A proline, flanked by a histidine and a leucine, sits in a surface loop of the target, a type II toxin-antitoxin system PemK/MazF family toxin from an unclassified Paenibacillus. Nearby runs a helix rich in glutamates.

The target sequence is: MSYIPSQGDIIYLDFNPTKGYEQAGHRPAVVVSNNEFHRTGMMMVVPVTNTIQRHPLHIHLNEDNKIKGKIMCEQMKSLDYKARSPYKVDVLPSSILEEVIEIIQSCF

The starting minibinder, 91 residues long, is: EKRISIKDVAKILGLNLDDMEEEGDMSYLFKEKENETIEVFIDKKNGILWIRIEIKKDKNGKRSRLFIPGSYDPKTDTVDESAFMKVINYQ

A model of the two together, with the target as the first chain:
């Protein structure tokens, strides 16, 4: 059975191809879309980066997570998960997930 | 439109301007109190001020966070007063 995203999953996927300042390559990401939305075959994700530069829209992962770095809320993407073969590696704590969603909502 | 200086913003929020850190076109101020953290980001290139405030335990006993973008004028070192008042009224 293929992977089906769950909200709060930390996954790996290939973000290529990309344009401009978009994050490229095989990178971790957080699934921020809800599980009902995933029935469409689509997911909304935000990538994780290891950069140390401070950014108002970046949120640090907990040091207890397997994946380290910052969640880049400004780089949310809608992707076909069936076409990109993502795989789950961790789960984001619900308190951090709520912060991520609040930051994204502030952009609307 | 009425504007307020970054000096006055920092004073009202209890931030020390001497603690400001610079990285390229971004300026950053941070203060942690017992129940809240306050972060101010000034994006000089794009003329944006961002304020993040985390309340660790609000009136409902829950963690909450406020995030407000606002205009910043690097020539006068000021921000839009109306955007700043959203921060004050949130608390």

Every structure and binding outcome here is a computational prediction, and none comes from an assay. Each candidate is made by editing the working design, the best binder so far, and is compared with it.

## Candidate 1: Tyr28→Gln, Arg63→Gln

Glutamine replaces a strand tyrosine and a loop arginine. Their original contacts are unknown, because the starting binder cannot be placed reliably on the target. From what the model says, the pair likely has no effect on binding, so it is not kept. Gln28 rests against target Arg54 and Gln63 against target Glu102, with no evident benefit.

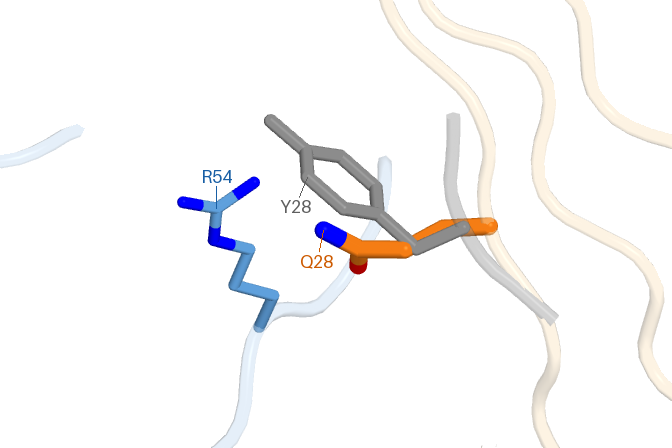
Tyr28→Gln beside target Arg54, with the old side chain gray, the new one orange and the target blue. These views use one predicted model apiece and draw its polar contacts as dashes; some don't hold up in repeat predictions, and the text doesn't count them.

## Candidate 2: Tyr28→Met, Phe41→Val, Phe67→Asn

Three aromatic strand residues, with no established contacts, lose their rings. The edits render the binder less potent in the prediction and are dropped. Its placement stays uncertain, so contacts cannot explain the decline.

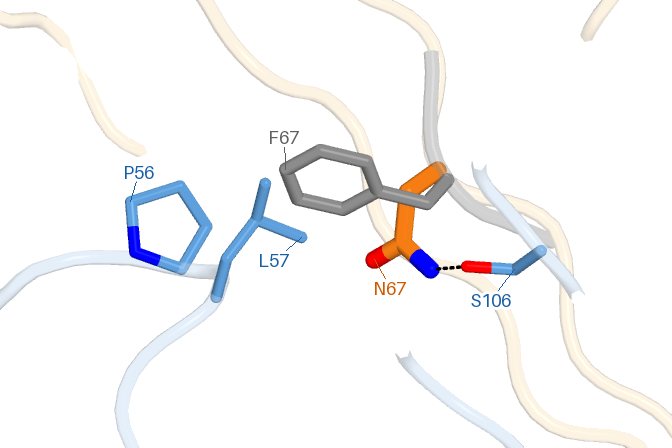
Phe67→Asn near target Pro56, Leu57 and Ser106, with the old binder laid onto the new pose.

## Candidate 3: Tyr28→Glu, Arg65→Lys

At two strand positions whose partners are unknown, an acid replaces a ring and one positive side chain replaces another. Should these edits be made, recognition of the target is expected to deteriorate, so the start stands. No dependable structure emerges to show why.

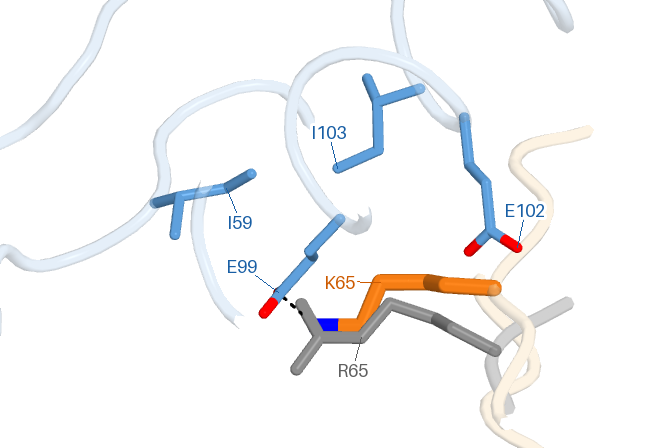
Arg65→Lys with target Ile59, Glu99, Glu102 and Ile103.

## Candidate 4: Phe41→Ile, Arg65→Phe

One strand loses a ring and another gains one, again with no known contacts beforehand. This variant is predicted to bind the target worse than the working design and is discarded. It too lacks a trustworthy pose, leaving the cause open.

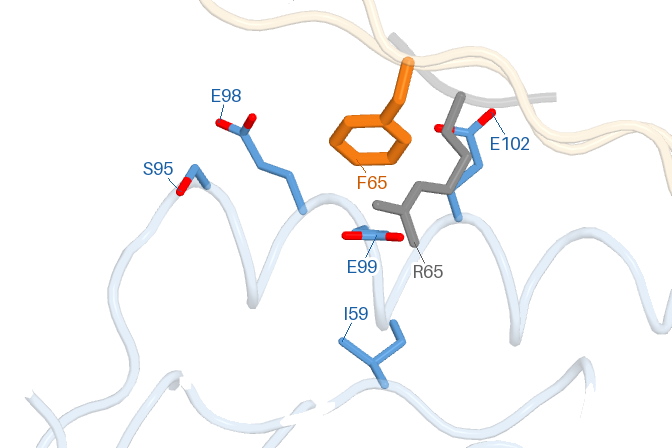
Arg65→Phe with target Ile59, Ser95, Glu98, Glu99 and Glu102.

## Candidate 5: Val87→Ala

This edit trims a valine in the binder's second helix, with no known partner. With it installed, the binder is expected to prove equivalent, and valine stays. Ala87 makes no consistent contact, which suggests it lies outside the interface.

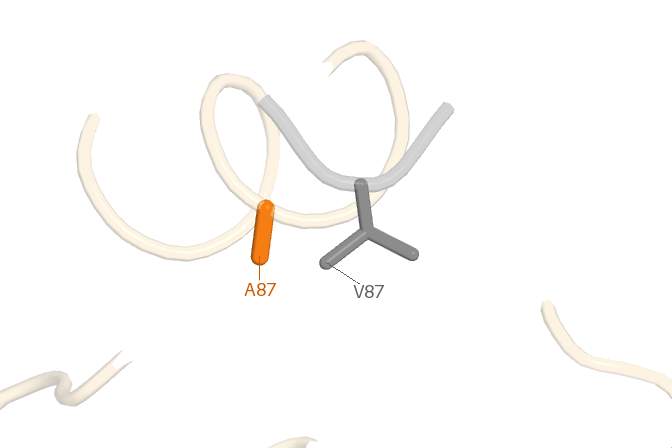
Val87→Ala, with no target residue close enough to draw.

## Candidate 6: Arg52→Lys, Glu54→Lys

Two residues on one binder strand, their contacts still undefined, become lysines. From what the model says, the pair likely enhances binding, and this becomes the working design.

Lys52 hydrogen-bonds to the backbone of target Pro56, and binder Lys54 forms a salt bridge with target Glu99. One strand thus reaches both the target's loop and its helix. Reversing a negative charge near an acidic helix plausibly helps, although this candidate cannot separate the two edits.

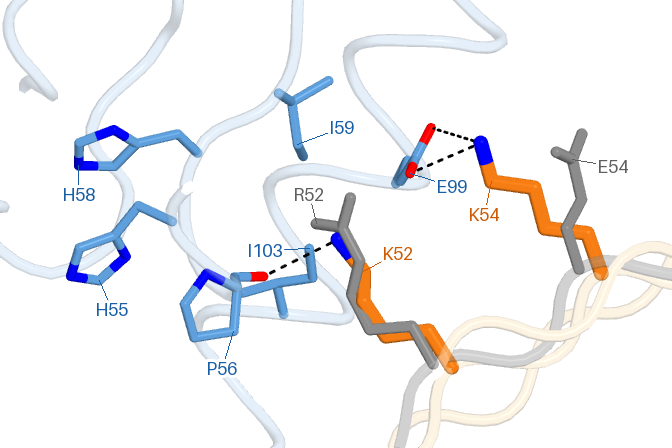
Arg52→Lys and Glu54→Lys with target His55, Pro56, His58, Ile59, Glu99 and Ile103.

## Candidate 7: Arg63→Met

Methionine replaces a loop arginine that only grazes target Ser95. The edit leaves predicted potency neither higher nor lower and is not adopted. Met63 brushes the same serine, so the positive charge here seems dispensable.

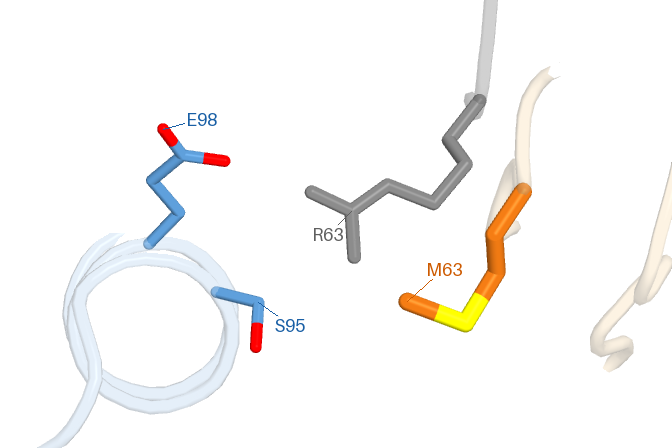
Arg63→Met near target Ser95 and Glu98.

## Candidate 8: Trp50→Tyr

A smaller aromatic replaces a strand tryptophan lying against target Pro56 and Leu57. With this edit, modelled recognition improves, and it is carried forward.

Tyr50 keeps the proline contact, while the backbone of binder Leu66 gains a hydrogen bond to target Ser106. The smaller ring may cover the proline adequately while letting the neighboring strand settle against the helix.

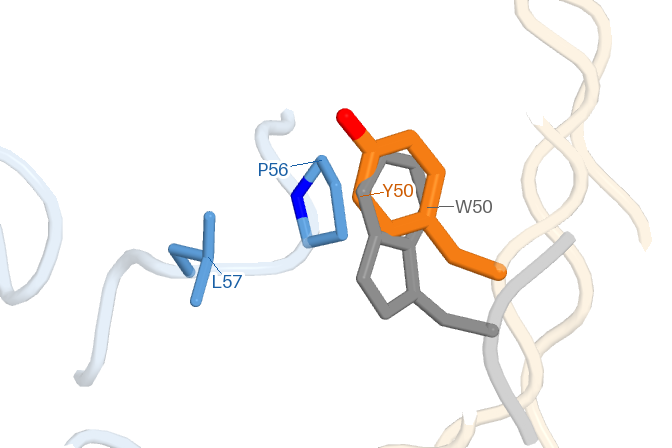
Trp50→Tyr beside target Pro56 and Leu57.

## Candidate 9: Glu21→Phe, Tyr50→Phe

Phenylalanine replaces two strand residues: Glu21, which forms a salt bridge with target Arg54, and Tyr50, which meets target Pro56. The variant is predicted to bind about as well as the working design, which is retained.

Phe50 still covers the proline, suggesting that the ring matters more than the hydroxyl. Phe21 scarcely reaches target Arg54, and the bridge from binder Lys54 to target Glu99 disappears. New contacts may compensate, including binder Glu23 against target Arg54 and binder Met26 against target Pro56.

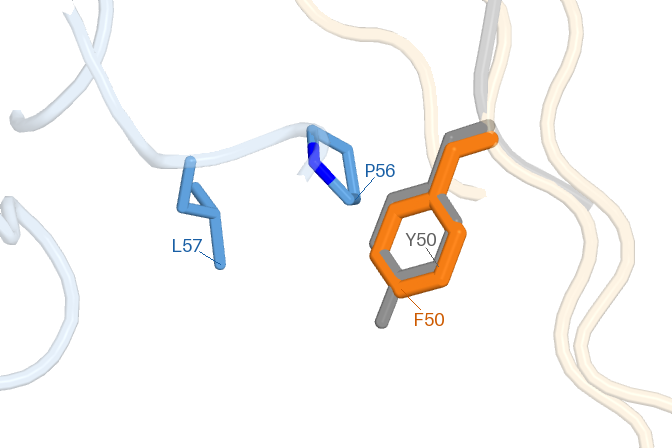
Tyr50→Phe beside target Pro56 and Leu57.

## Candidate 10: Lys57→Pro, Pro69→Arg

A binder loop gains a proline and a strand loses one. Neither old residue touches the target steadily. With both edits installed, the binder is expected to prove superior, and it becomes the working design.

The pose shifts, and Arg69 hydrogen-bonds to both the backbone and side chain of target Ser106, as proline could not. Binder Leu66 gives up its bond to that serine, while binder Arg65 gains a salt bridge to target Glu98 and binder Met26 meets target Pro56. Pro57 makes no lasting contact but may stiffen its loop, so the credit cannot be divided.

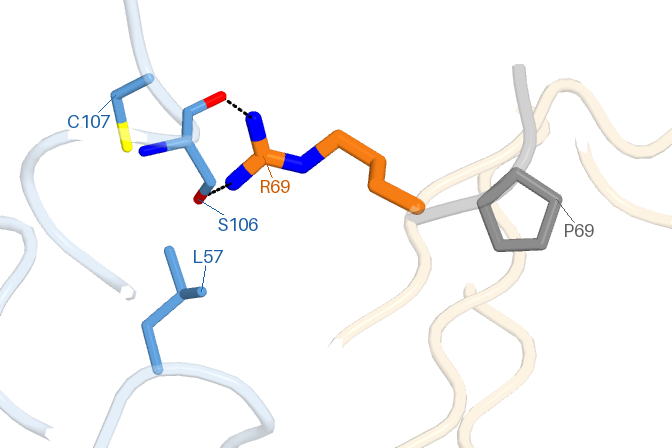
Pro69→Arg near target Leu57, Ser106 and Cys107, with the old binder laid onto the new pose.

## Candidate 11: Lys54→Glu

Binder Lys54, paired with target Glu99, reverts to glutamate. From what the model says, this likely diminishes binding, so lysine stays.

Glu54 has no steady partner. Binder Arg65 takes over the bridge to target Glu99 but loses those to target Glu98 and Glu102. Because the edit comes alone, it supports the inference that this position needs to complement the helix's negative charge.

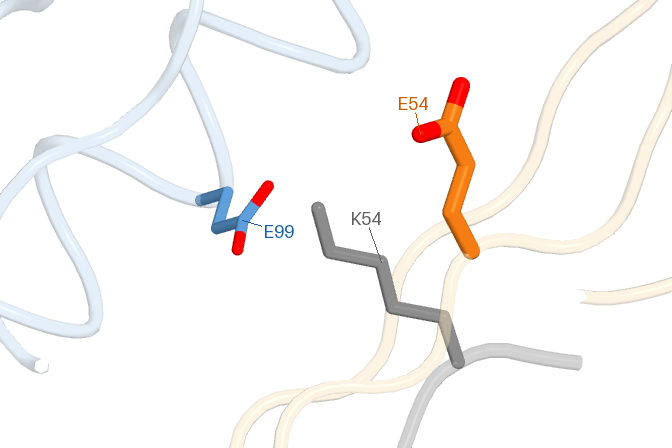
Lys54→Glu beside target Glu99.

## Candidate 12: Asp19→Glu, Phe67→Leu, Val79→Phe

Of the three residues edited, only Phe67, on a strand, has steady contacts, with target Leu57, Ile103 and Ser106. The edits render the binder more potent in the prediction, and all are kept.

Leu67 touches only target Ile103, while Glu19 in a loop and Phe79 on a strand stay off the interface. Binder Glu23 gains a hydrogen bond to the backbone of target Arg54. Binder Lys52 settles against target Pro56 but loses a bond to the backbone of target His58, and binder Arg65 lets go of target Glu98. A better fit on the target loop is possible, but no single edit can be credited.

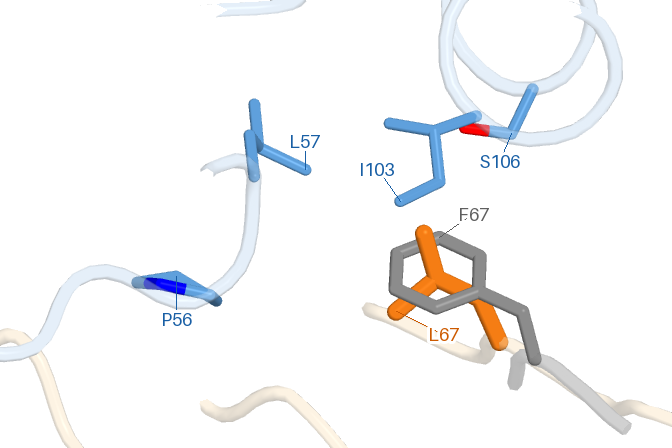
Phe67→Leu with target Pro56, Leu57, Ile103 and Ser106.

## Candidate 13: Phe41→Gln, Tyr50→Gln

Two strand aromatics become glutamines. In the working design, Phe41 lies against target Arg54, His55 and Pro56, and Tyr50 against target Pro56 and Leu57. Should both edits be made, predicted recognition deteriorates sharply, so neither is kept.

The binder can no longer be placed with confidence. Flexible polar side chains probably cannot replace the broad surfaces that the rings offer the proline, though the share of each edit is unknown.

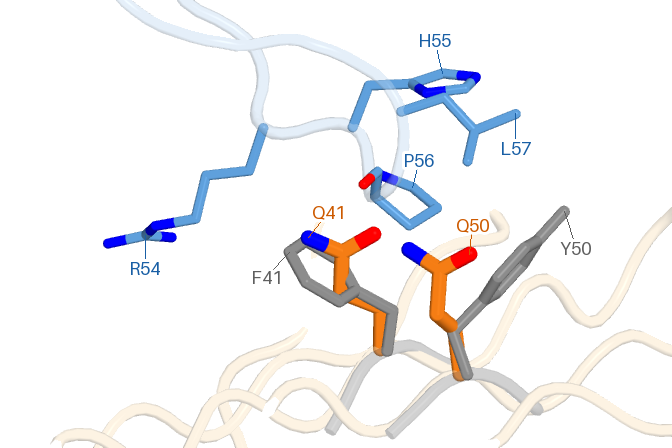
Phe41→Gln and Tyr50→Gln with target Arg54, His55, Pro56 and Leu57, the variant laid onto the earlier design's pose.

## Candidate 14: Gly24→Met

A loop glycine with no regular target contact gains a long side chain. The variant is computed to be about as good a binder as the working design and is set aside. Met24 skims target Gln53 while binder Glu23 stops resting on it, perhaps an even trade.

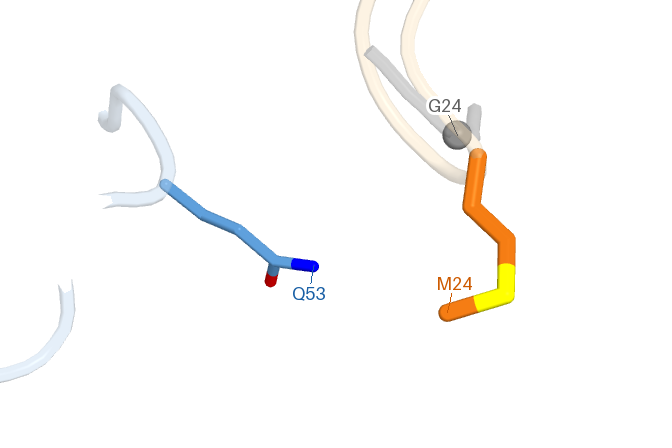
Gly24→Met beside target Gln53.

## Candidate 15: Glu23→Tyr, Tyr50→Val

Both edits fall on strands. Glu23 touches and hydrogen-bonds to target Gln53, and holds target Arg54 by a salt bridge and a bond to its backbone. Tyr50 covers target Pro56 and Leu57. With these edits installed, the binder is expected to prove far inferior, and they are rejected.

No reliable pose remains. Losing the charge pair, the ring or both could be responsible. As in candidate 13, a large decline accompanies a nonaromatic residue at position 50.

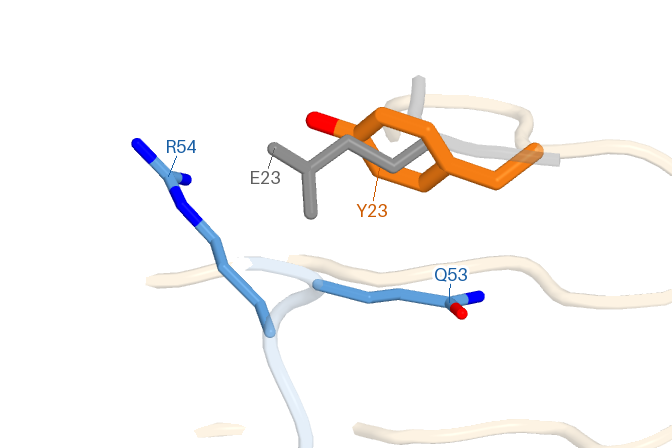
Glu23→Tyr beside target Gln53 and Arg54.

## Candidate 16: Met26→Phe, Leu67→Lys, Arg69→Ala

These three strand residues contact target Pro56, Ile103 and Ser106, respectively. From what the model says, the edits likely diminish binding greatly, and the working design stands.

The pose shifts. Phe26 lies against target His55 and Pro56, but Lys67 and Ala69 have no stable contacts, and binder Leu66 meets target Ile103 and Ser106 instead. Placing a charge near isoleucine and removing the serine's hydrogen bond are both plausible costs, though neither is isolated.

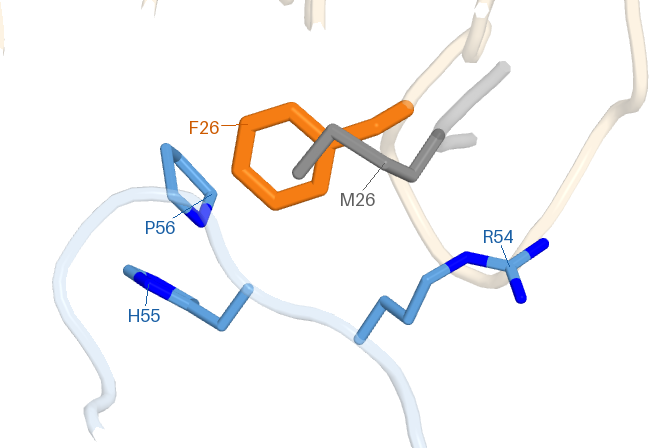
Met26→Phe with target Arg54, His55 and Pro56.

## Candidate 17: Tyr28→Phe, Arg69→Asn

Tyr28, which leans on target Arg54, loses its hydroxyl, and Arg69, hydrogen-bonded to target Ser106, becomes shorter and neutral. The pair renders the binder less potent in the model and is dropped.

Phe28 keeps its contact, whereas Asn69 hardly reaches the serine. The lost bond may outweigh new contacts from binder Arg65 to target Glu98 and binder Leu67 to target Ser106, although the missing hydroxyl could also matter.

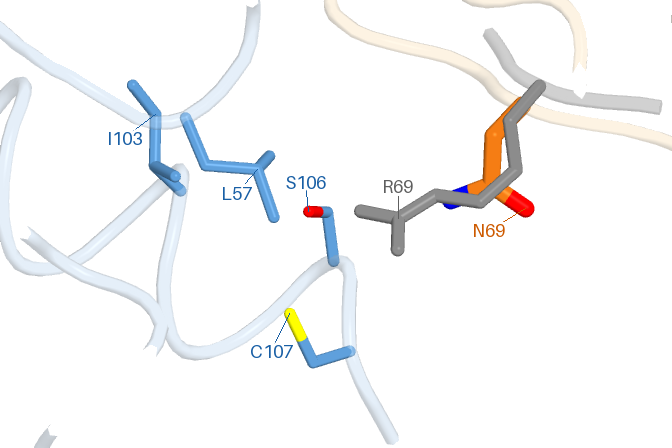
Arg69→Asn with target Leu57, Ile103, Ser106 and Cys107.

## Candidate 18: Val9→Ala, Arg63→Glu

A helix valine shrinks and a loop charge reverses. Neither old residue has a steady target contact in the working design. With these edits, recognition is predicted to improve, and both are kept.

Ala9 stays off the interface, and Glu63 sits near target Glu99, where like charges should repel, so their own contacts do not explain the gain. The effect may be indirect: binder Arg69 now rests on target Ser106 and regains the bond to its backbone, although binder Leu67 leaves target Ile103.

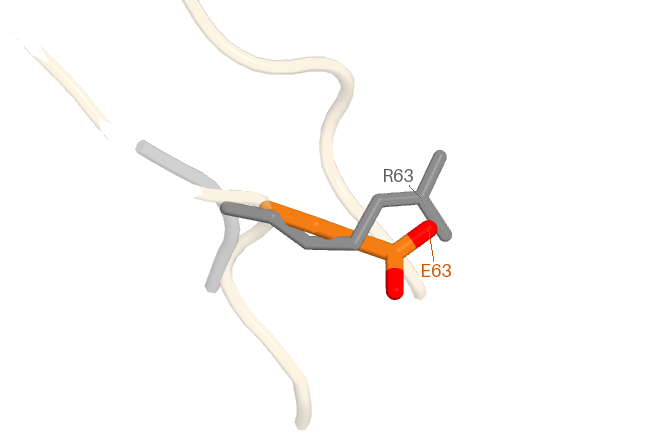
Arg63→Glu, with no target residue close enough to draw.

## What the target asks of a binder

Candidate 18 is the best design overall. It combines the edits of candidates 6, 8, 10, 12 and 18, has a confidently modelled interface, and is predicted to bind far better than the start.

Its sequence is: EKRISIKDAAKILGLNLDEMEEEGDMSYLFKEKENETIEVFIDKKNGILYIKIKIKPDKNGKESRLLIRGSYDPKTDTFDESAFMKVINYQ

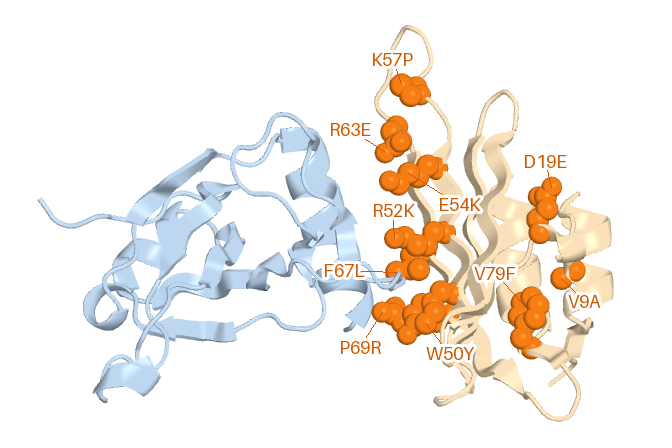
The final complex, with the target pale blue, the binder pale orange and side chains that differ from the start as orange spheres.

At the target's loop, the predictions favor nonpolar cover for Pro56, supplied by binder Met26, Phe41 and Tyr50, with binder Lys52 bonding to the proline's backbone. At position 50, tyrosine is preferred to tryptophan, and phenylalanine appears tolerated. Target Arg54 is met by acids at binder positions 21 and 23 and a ring at 28, though the acid at 21 seems replaceable.

Along the target's helix, the predictions favor long, positive side chains. Binder Lys54 pairs with target Glu99, binder Lys62 with target Glu98 and binder Arg65 with target Glu102, while binder Arg69 hydrogen-bonds to target Ser106. Of these, only Lys54 is tested alone, and binder Glu63 shows that a nearby loop can accommodate an acid.

The predictions argue against an acid at binder position 54. Less directly, because the edits come in groups, they also argue against removing the rings at 41 and 50, replacing Glu23, putting a polar or charged residue at 67, or shortening Arg69.